# Design review of a minibinder against bacterial arginyl-tRNA synthetase

Target sequence, from bacterial arginyl-tRNA synthetase: MLLNVSYTDKRITKKIDEAVGKPFTLKERWAMGGIGSPKLFITETSIGIRNLLILDNNLDQCNIELRPRGIILRFRSLLETYALVIPFYKLTLYKGDIGIYSIYRDHYYVKVKADTKAIQKFFIKLQNYKADNAPTSIDDL

Starting minibinder: GSFDISADVSDEEAEKQAKELAEIMKNLDPKSKEGQNLANFIKSEPEVAARLLKLLLKKDPKAGKKLLKDFGPYIEVQ

In silico complex, binder last:
Amino acid sequence: MLLNVSYTDKRITKKIDEAVGKPFTLKERWAMGGIGSPKLFITETSIGIRNLLILDNNLDQCNIELRPRGIILRFRSLLETYALVIPFYKLTLYKGDIGIYSIYRDHYYVKVKADTKAIQKFFIKLQNYKADNAPTSIDDL
Amino acid sequence: GSFDISADVSDEEAEKQAKELAEIMKNLDPKSKEGQNLANFIKSEPEVAARLLKLLLKKDPKAGKKLLKDFGPYIEVQ
């Protein structure tokens, strides 16, 4: 689900919260050592996201916020903020090339540089949280 | 980011969460696992941490001073 989140809108907030859960409380964020990624540099995206990014020559960047049942990947286009909202059951994380993480939801994808310890720690935290808080695939049983 | 701010929670809920954190901080060892998690939280979410500090300095100055003393180098100042 790709949404324009530039302006506060209760209907958009409700859609996001229904898909991935409400924001973590401060106590929960503390226990997790934070829930947001560092700034991520985008190397490649699916065409819908690429068409938005190409409009803004200065911003091939995103961040990821962890939610109880998924993630929110945010990027900017022409002073507007877009969110790719991904519940864990639709999230595929793939590490193909050295120092590249790929994030998939259906036909949407974003590939990012993961070349710092801080970024690698975030993806490890995300993978561990997903493993602990998403249903195990039937194929794994 | 500005979209991660707990601005959508009620003032009562924000104060409740801050009070809960203040109680935990009274006996917090900054070198413990919980203390290191707080340091990592502050580094990861500096705007949230700065707002928490401001709230605690007003509502529970003892907890706010301890947060500043033990974790001040990690807190971004506006």

Every binding outcome here is a prediction drawn from a computed structure, and neither is measured.

## The helical face and the N-terminal loop

The first mutant, L38F+V48R, is predicted to be damaging relative to the starting design, which remains the template. In that design, binder L38 in helix 2 rests against target W30, while V48 in helix 3 only grazes target L26 and R29. The mutant cannot be placed reliably on the target. Crowding at W30 or repulsion between the new arginine and R29 could be responsible.

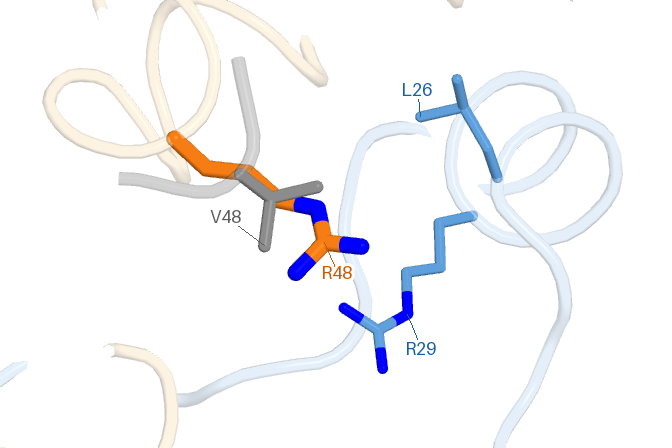
V48R beside target L26 and R29, with the old side chain in gray, the new one in orange and target residues in blue. The close-ups each come from a single predicted structure, whose polar contacts are dashed; the discussion ignores those that don't recur across predictions.

F3Y+I75L is expected to enhance affinity and becomes the template. Binder position 3, in the N-terminal loop, lies against target R74 with either ring, a common pairing of aromatic and arginine side chains. Position 75 in helix 4 has no lasting contact with the target before or after. The contacts do not explain the gain.

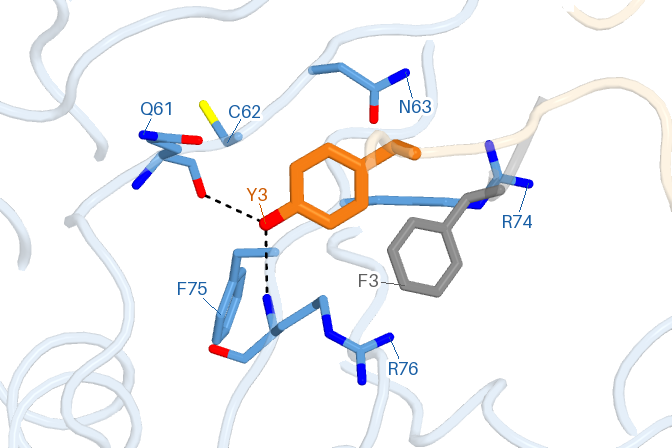
F3Y near target Q61, N63, R74 and R76, with the old binder laid onto the new pose.

With N37R+E45N, predicted binding is greatly reduced. Binder N37 in helix 2 touches target W30 and hydrogen bonds to the backbone of A31. Binder E45, in the following loop, forms a salt bridge with target R29, contacts G34 and I35, and bonds to the I35 backbone. No dependable pose emerges for the mutant. Asparagine cannot supply the charge that pairs with R29, which may be part of the cost.

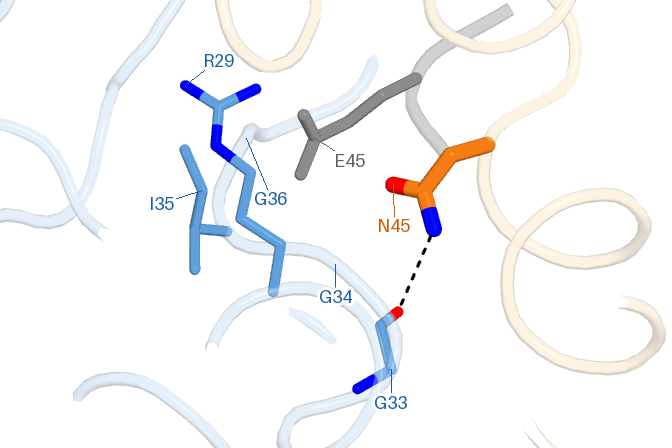
E45N beside target R29 and the loop from G33 to G36.

N40L+F41D is predicted to be strongly deleterious. Both positions lie in binder helix 2, where N40 touches target G33, and F41 covers target R29, W30, G33 and G34 while sharing a backbone hydrogen bond with G33. The mutant's placement is uncertain. A short, charged aspartate would probably fill the ring's space poorly and be costly to bury, though N40L may also contribute.

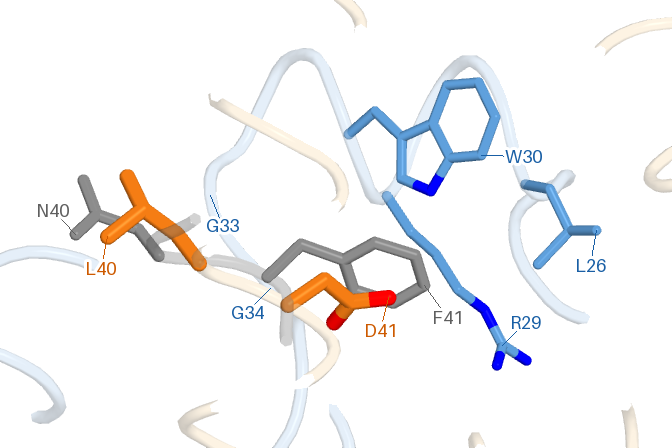
N40L+F41D with target R29, W30, G33 and G34.

L21Q+N37Y is expected to reduce affinity sharply. Binder L21 in helix 1 nestles among target L26, K27 and W30, a largely nonpolar setting that should suit leucine better than glutamine. Tyrosine at binder position 37 may also be too large to keep the bond to the target A31 backbone. Both ideas are inferences, since the mutant yields no trustworthy complex.

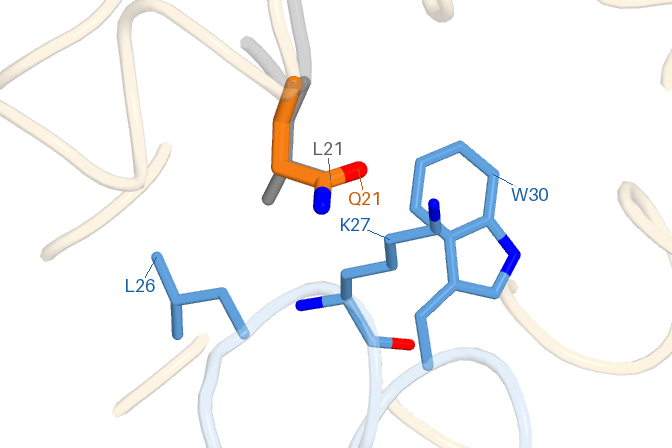
L21Q among target L26, K27 and W30.

## The loops facing target R29, I35 and E65

Predicted binding is improved by I5V+A7N, and both changes enter the template. Binder I5 only brushes target R29, E65 and R74, whereas V5 settles against target I35 and E65. Position 7 makes no persistent contact either way. Between them, binder S6 gains a contact with target P23 and a hydrogen bond to R67. The smaller valine may let the loop sit closer, although A7N could also alter its shape.

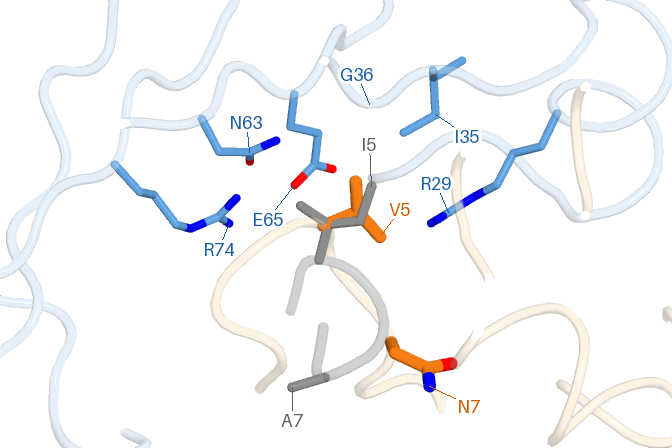
I5V+A7N with target R29, I35, E65 and R74.

V5I+K65V is predicted to be deleterious. Restoring isoleucine at binder position 5 keeps the contact with target E65 but gives up I35, and binder S44 shifts its hydrogen bond from the backbone of target G36 to that of G33. Binder position 65, in helix 4, has no stable target contact with either side chain. The result fits a preference for valine at position 5 without isolating it.

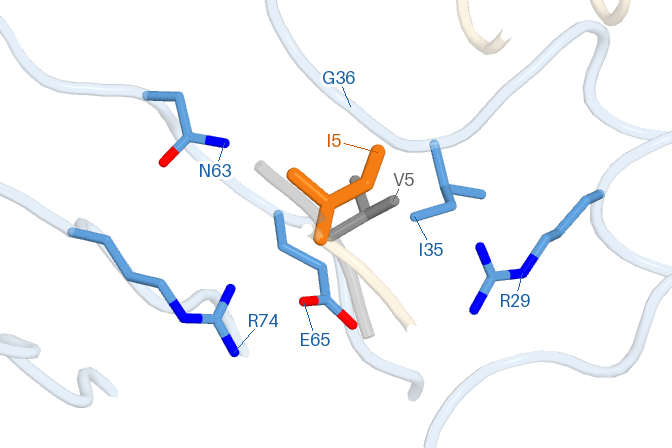
V5I near target I35, G36 and E65.

A large reduction in predicted binding follows Y3H+N40I. Binder Y3 lies against target R74 and R76 in the template, but the smaller histidine holds neither. Binder S6 also loses target P23 and its hydrogen bonds to E65, while binder D8 reaches P23 and brings its negative charge close to E65. Binder I40 still touches target G33, so the visible disruption centres on the N-terminal loop.

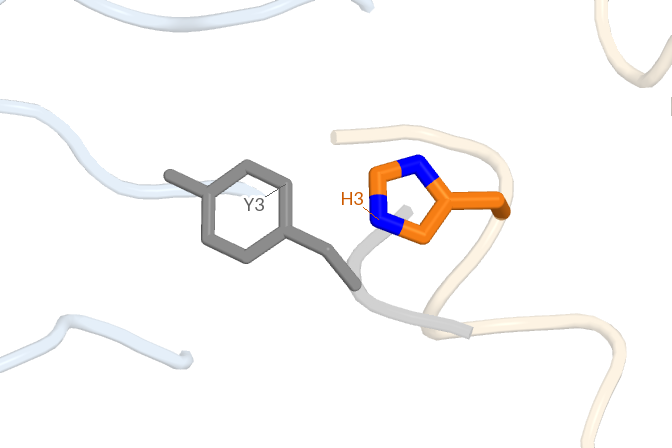
Y3H, with the old binder laid onto the new pose and no target residue close enough to draw.

L38F+E45D is expected to reduce affinity. Binder F38 still meets target W30, and D45 preserves the salt bridge with target R29. However, the shorter acid no longer lies along target G34 and I35, and it bonds to the backbone of G36 instead of I35. Binder S6 loses target P23 and its backbone bonds to R29 and E65. Reach may therefore matter alongside charge at position 45, though L38F could share the blame.

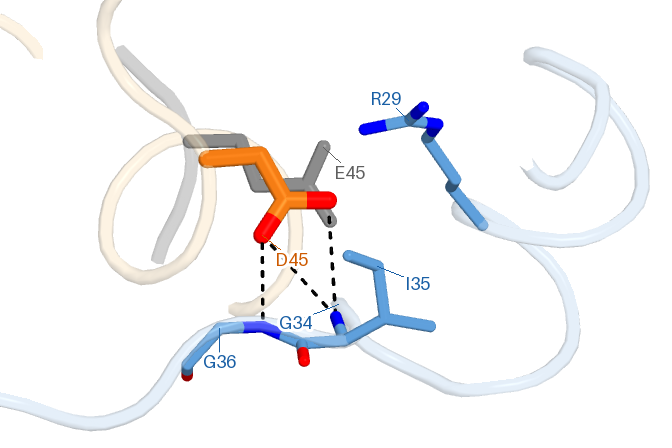
E45D beside target R29, G34, I35 and G36.

S6D+N37K is predicted to be severely damaging. Binder S6 touches target P23, bonds through its backbone to R29 and E65, and bonds through its hydroxyl to E65 and R67. Aspartate keeps none of this, plausibly because E65 repels it. Binder K37 touches target A31 but lacks the asparagine's hydrogen bond and its contact with W30. Binder V5 also leaves target I35.

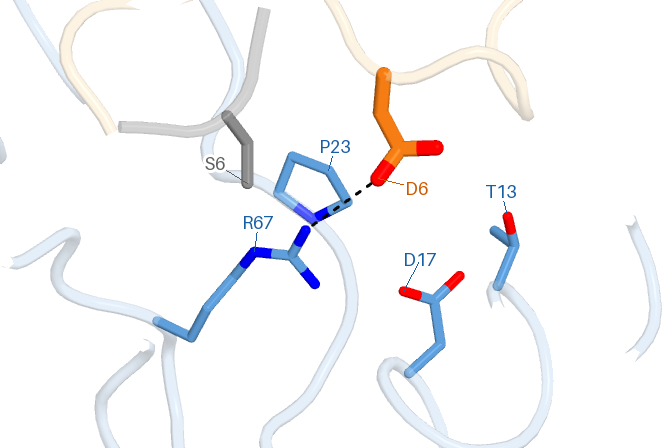
S6D near target P23 and R67, with the old binder laid onto the new pose.

D4L+V48W is predicted to be neutral, and the template stays as it is. Two marginal binder positions now make contact: L4 with target G36 and E65, and W48 with target L26. Meanwhile binder V5 trades target I35 for P23 and a backbone bond to E65, and binder S6 loses P23 and its backbone bond to target R29. The added packing may be offset by this rearrangement.

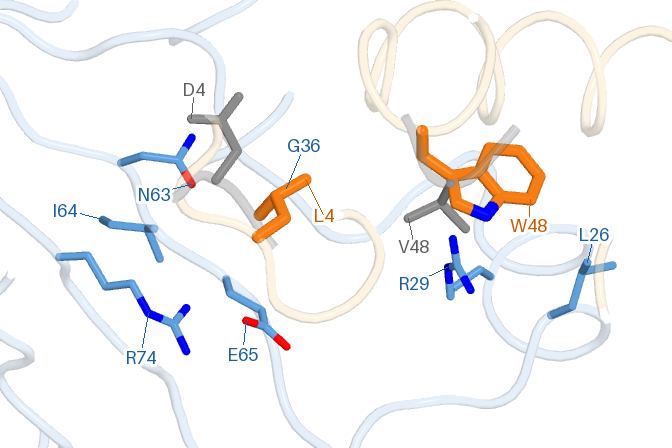
D4L+V48W with target L26, R29, G36 and E65.

For Y3N+E45Y, predicted binding is steeply reduced. The changes remove the binder ring that meets target R74 and R76, along with the acid that pairs with target R29. Either loss could matter, and without a reliable pose the new side chains cannot be assigned contacts.

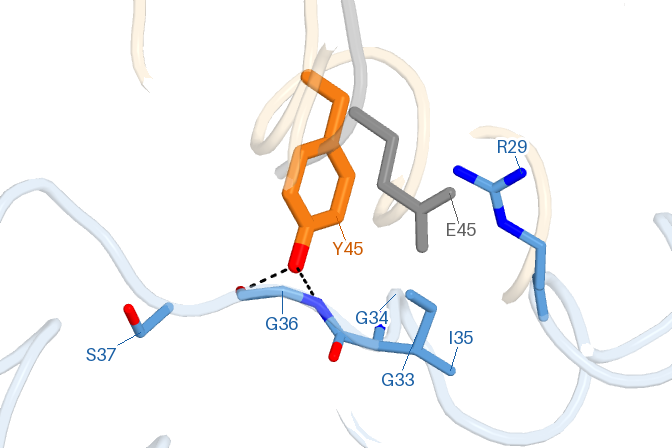
E45Y beside target R29 and the loop from G33 to S37.

## Around target W30 and the strand carrying R74

Q17M+E34K is predicted to be highly deleterious. Binder Q17 in helix 1 contacts target T25 and L26 and hydrogen bonds to the L26 backbone. Methionine touches target L26 and W30 but cannot donate that bond. In binder helix 2, K34 only skims target W30, losing the backbone bond that E34 makes. Binder V5 and S6 shed contacts too, suggesting a shift across the interface.

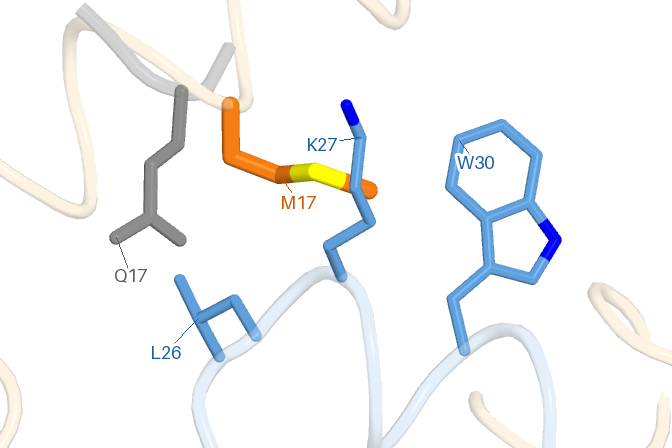
Q17M near target L26, K27 and W30, with the old binder laid onto the new pose.

Y3F+V5I, which restores two starting residues, is expected to reduce affinity. Binder F3 spreads over target Q61 to N63 and R74 to R76, with a backbone bond to N63, while binder I5 touches target I35, G36 and E65. These broader contacts do not account for the loss, but the outcome agrees with the earlier mutants that introduce Y3 and V5.

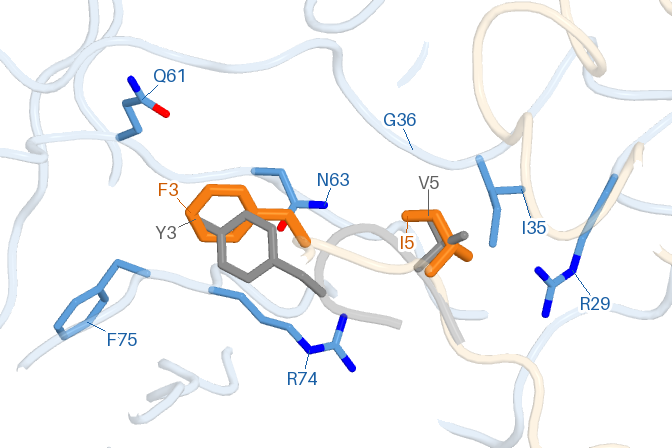
Y3F+V5I with target I35, G36, Q61, N63 and R74.

S6N+Q17N greatly reduces predicted binding. Both replacements stay polar, yet the mutant has no well-defined position on the target. Asparagine is bulkier than the binder serine that bonds to target E65 and R67, and shorter than the glutamine that reaches the target L26 backbone. One or both sites probably depend on precise hydrogen bond geometry.

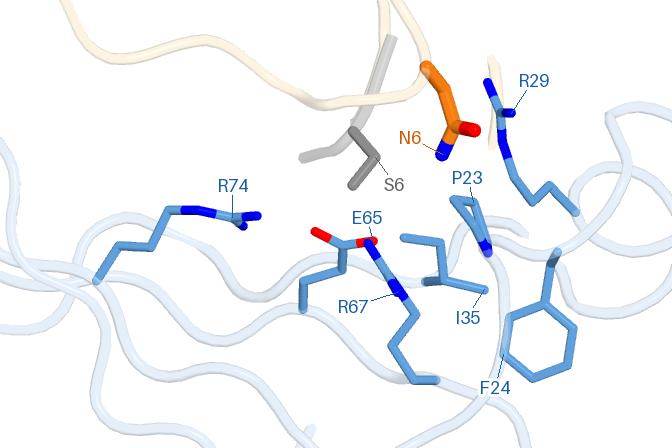
S6N among target P23, R29, E65 and R67.

Y3F+S44G is predicted to be damaging. Binder F3 keeps target R76 but exchanges R74 for N63 and F75. At the end of binder helix 2, glycine gives up the hydrogen bond from S44 to the target G36 backbone and may loosen the helix. Each change removes a hydroxyl, and their effects cannot be separated.

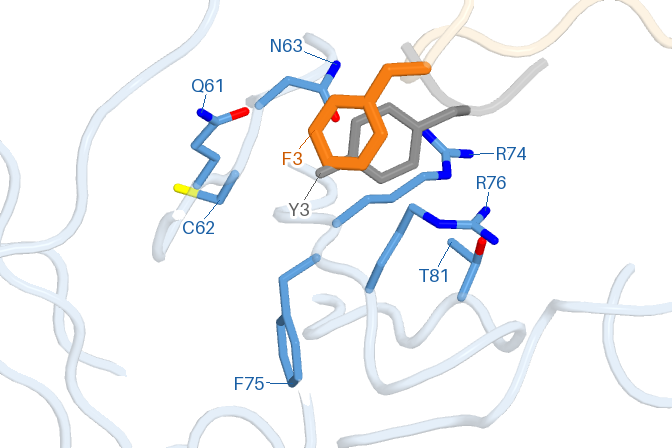
Y3F near target N63, R74, F75 and R76.

Predicted binding is reduced with I24Y+F41M. In binder helix 1, Y24 retains target W30 and adds packing and a hydrogen bond with K27. Binder M41 keeps the same partners as phenylalanine, including the backbone bond to target G33. The losses appear farther away, where binder V5 leaves target I35 and S6 releases target P23 and R29. A bulkier residue at 24 or a more flexible one at 41 may shift the binder enough to unsettle its loop.

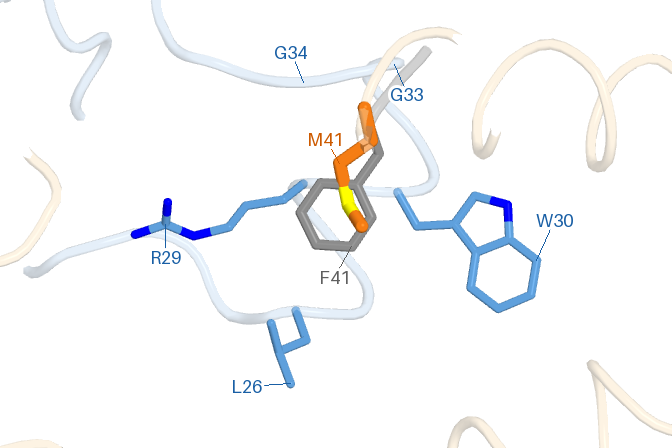
F41M against target R29, W30, G33 and G34.

Q17S+I24V is expected to lower affinity. Both changes shorten side chains in binder helix 1: S17 touches target L26 without bonding to its backbone, and V24 falls short of target W30. Binder L21 also loses target L26 and K27, and binder M25 loses W30. New contacts from binder V9 and E13 to target L26 apparently do not make up for the looser packing.

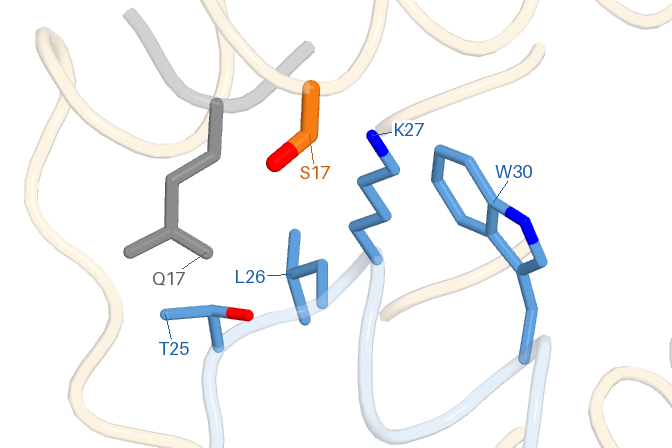
Q17S near target T25, L26, K27 and W30.

D4Y+E34R is predicted to be beneficial and is carried forward. Binder D4 has only glancing contact with target N63, E65 and R74, whereas Y4 lies against R74 and makes a backbone hydrogen bond to it. Binder R34 preserves the backbone bond to target W30 and adds packing against that residue. Each change pairs an aromatic side chain with an arginine, which may explain the gain, but neither is tested alone.

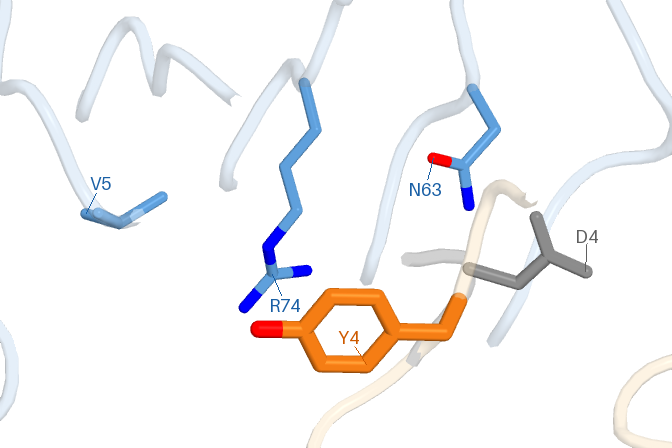
D4Y with the target's V5, N63 and R74.

## The whole interface

The best design is this last mutant, which carries F3Y+D4Y+I5V+A7N+E34R+I75L relative to the start. Its predicted binding is greatly improved over the starting design, and its interface is modelled with confidence.

Final sequence: GSYYVSNDVSDEEAEKQAKELAEIMKNLDPKSKRGQNLANFIKSEPEVAARLLKLLLKKDPKAGKKLLKDFGPYLEVQ

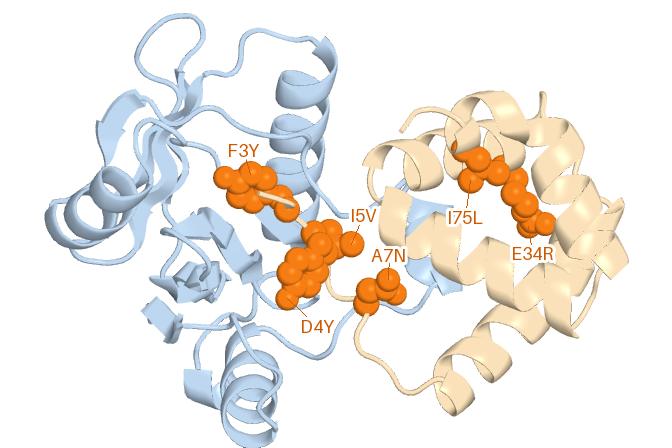
The final complex, with the target in pale blue, the binder in pale orange and side chains that differ from the start as orange spheres.

The predictions favor a binder that surrounds target W30 with nonpolar side chains, here L21, I24, M25, L28, L38 and the aromatic F41. Around them, they favor polar residues that reach the target backbone: binder Q17 to target L26, N37 to A31, S44 to G36, and E45 to I35. Glutamate at binder position 45 also supplies the charge for target R29. Arginine at binder position 34 adds contact with W30, but lysine there appears in a mutant predicted to be highly deleterious, so positive charge alone is no guarantee.

In the binder's N-terminal loop, the favored combination is tyrosine at positions 3 and 4, valine at 5 and serine at 6. In the final model, Y3 lies along target Q61 to N63 and bonds to the Q61 backbone, Y4 covers target R74, V5 meets target I35 and E65, and S6 links target R29, E65 and R67.

Because the changes come in pairs, cautions about single positions remain inferences. The predictions argue against polar replacements at binder positions 21 and 41, shorter side chains at 17, 24 and 45, larger ones at 6, 37 and 38, nonpolar ones at 40, and removal of the acid at 45. They also give little reason to pursue extra contacts that come at the expense of those made by binder V5 and S6.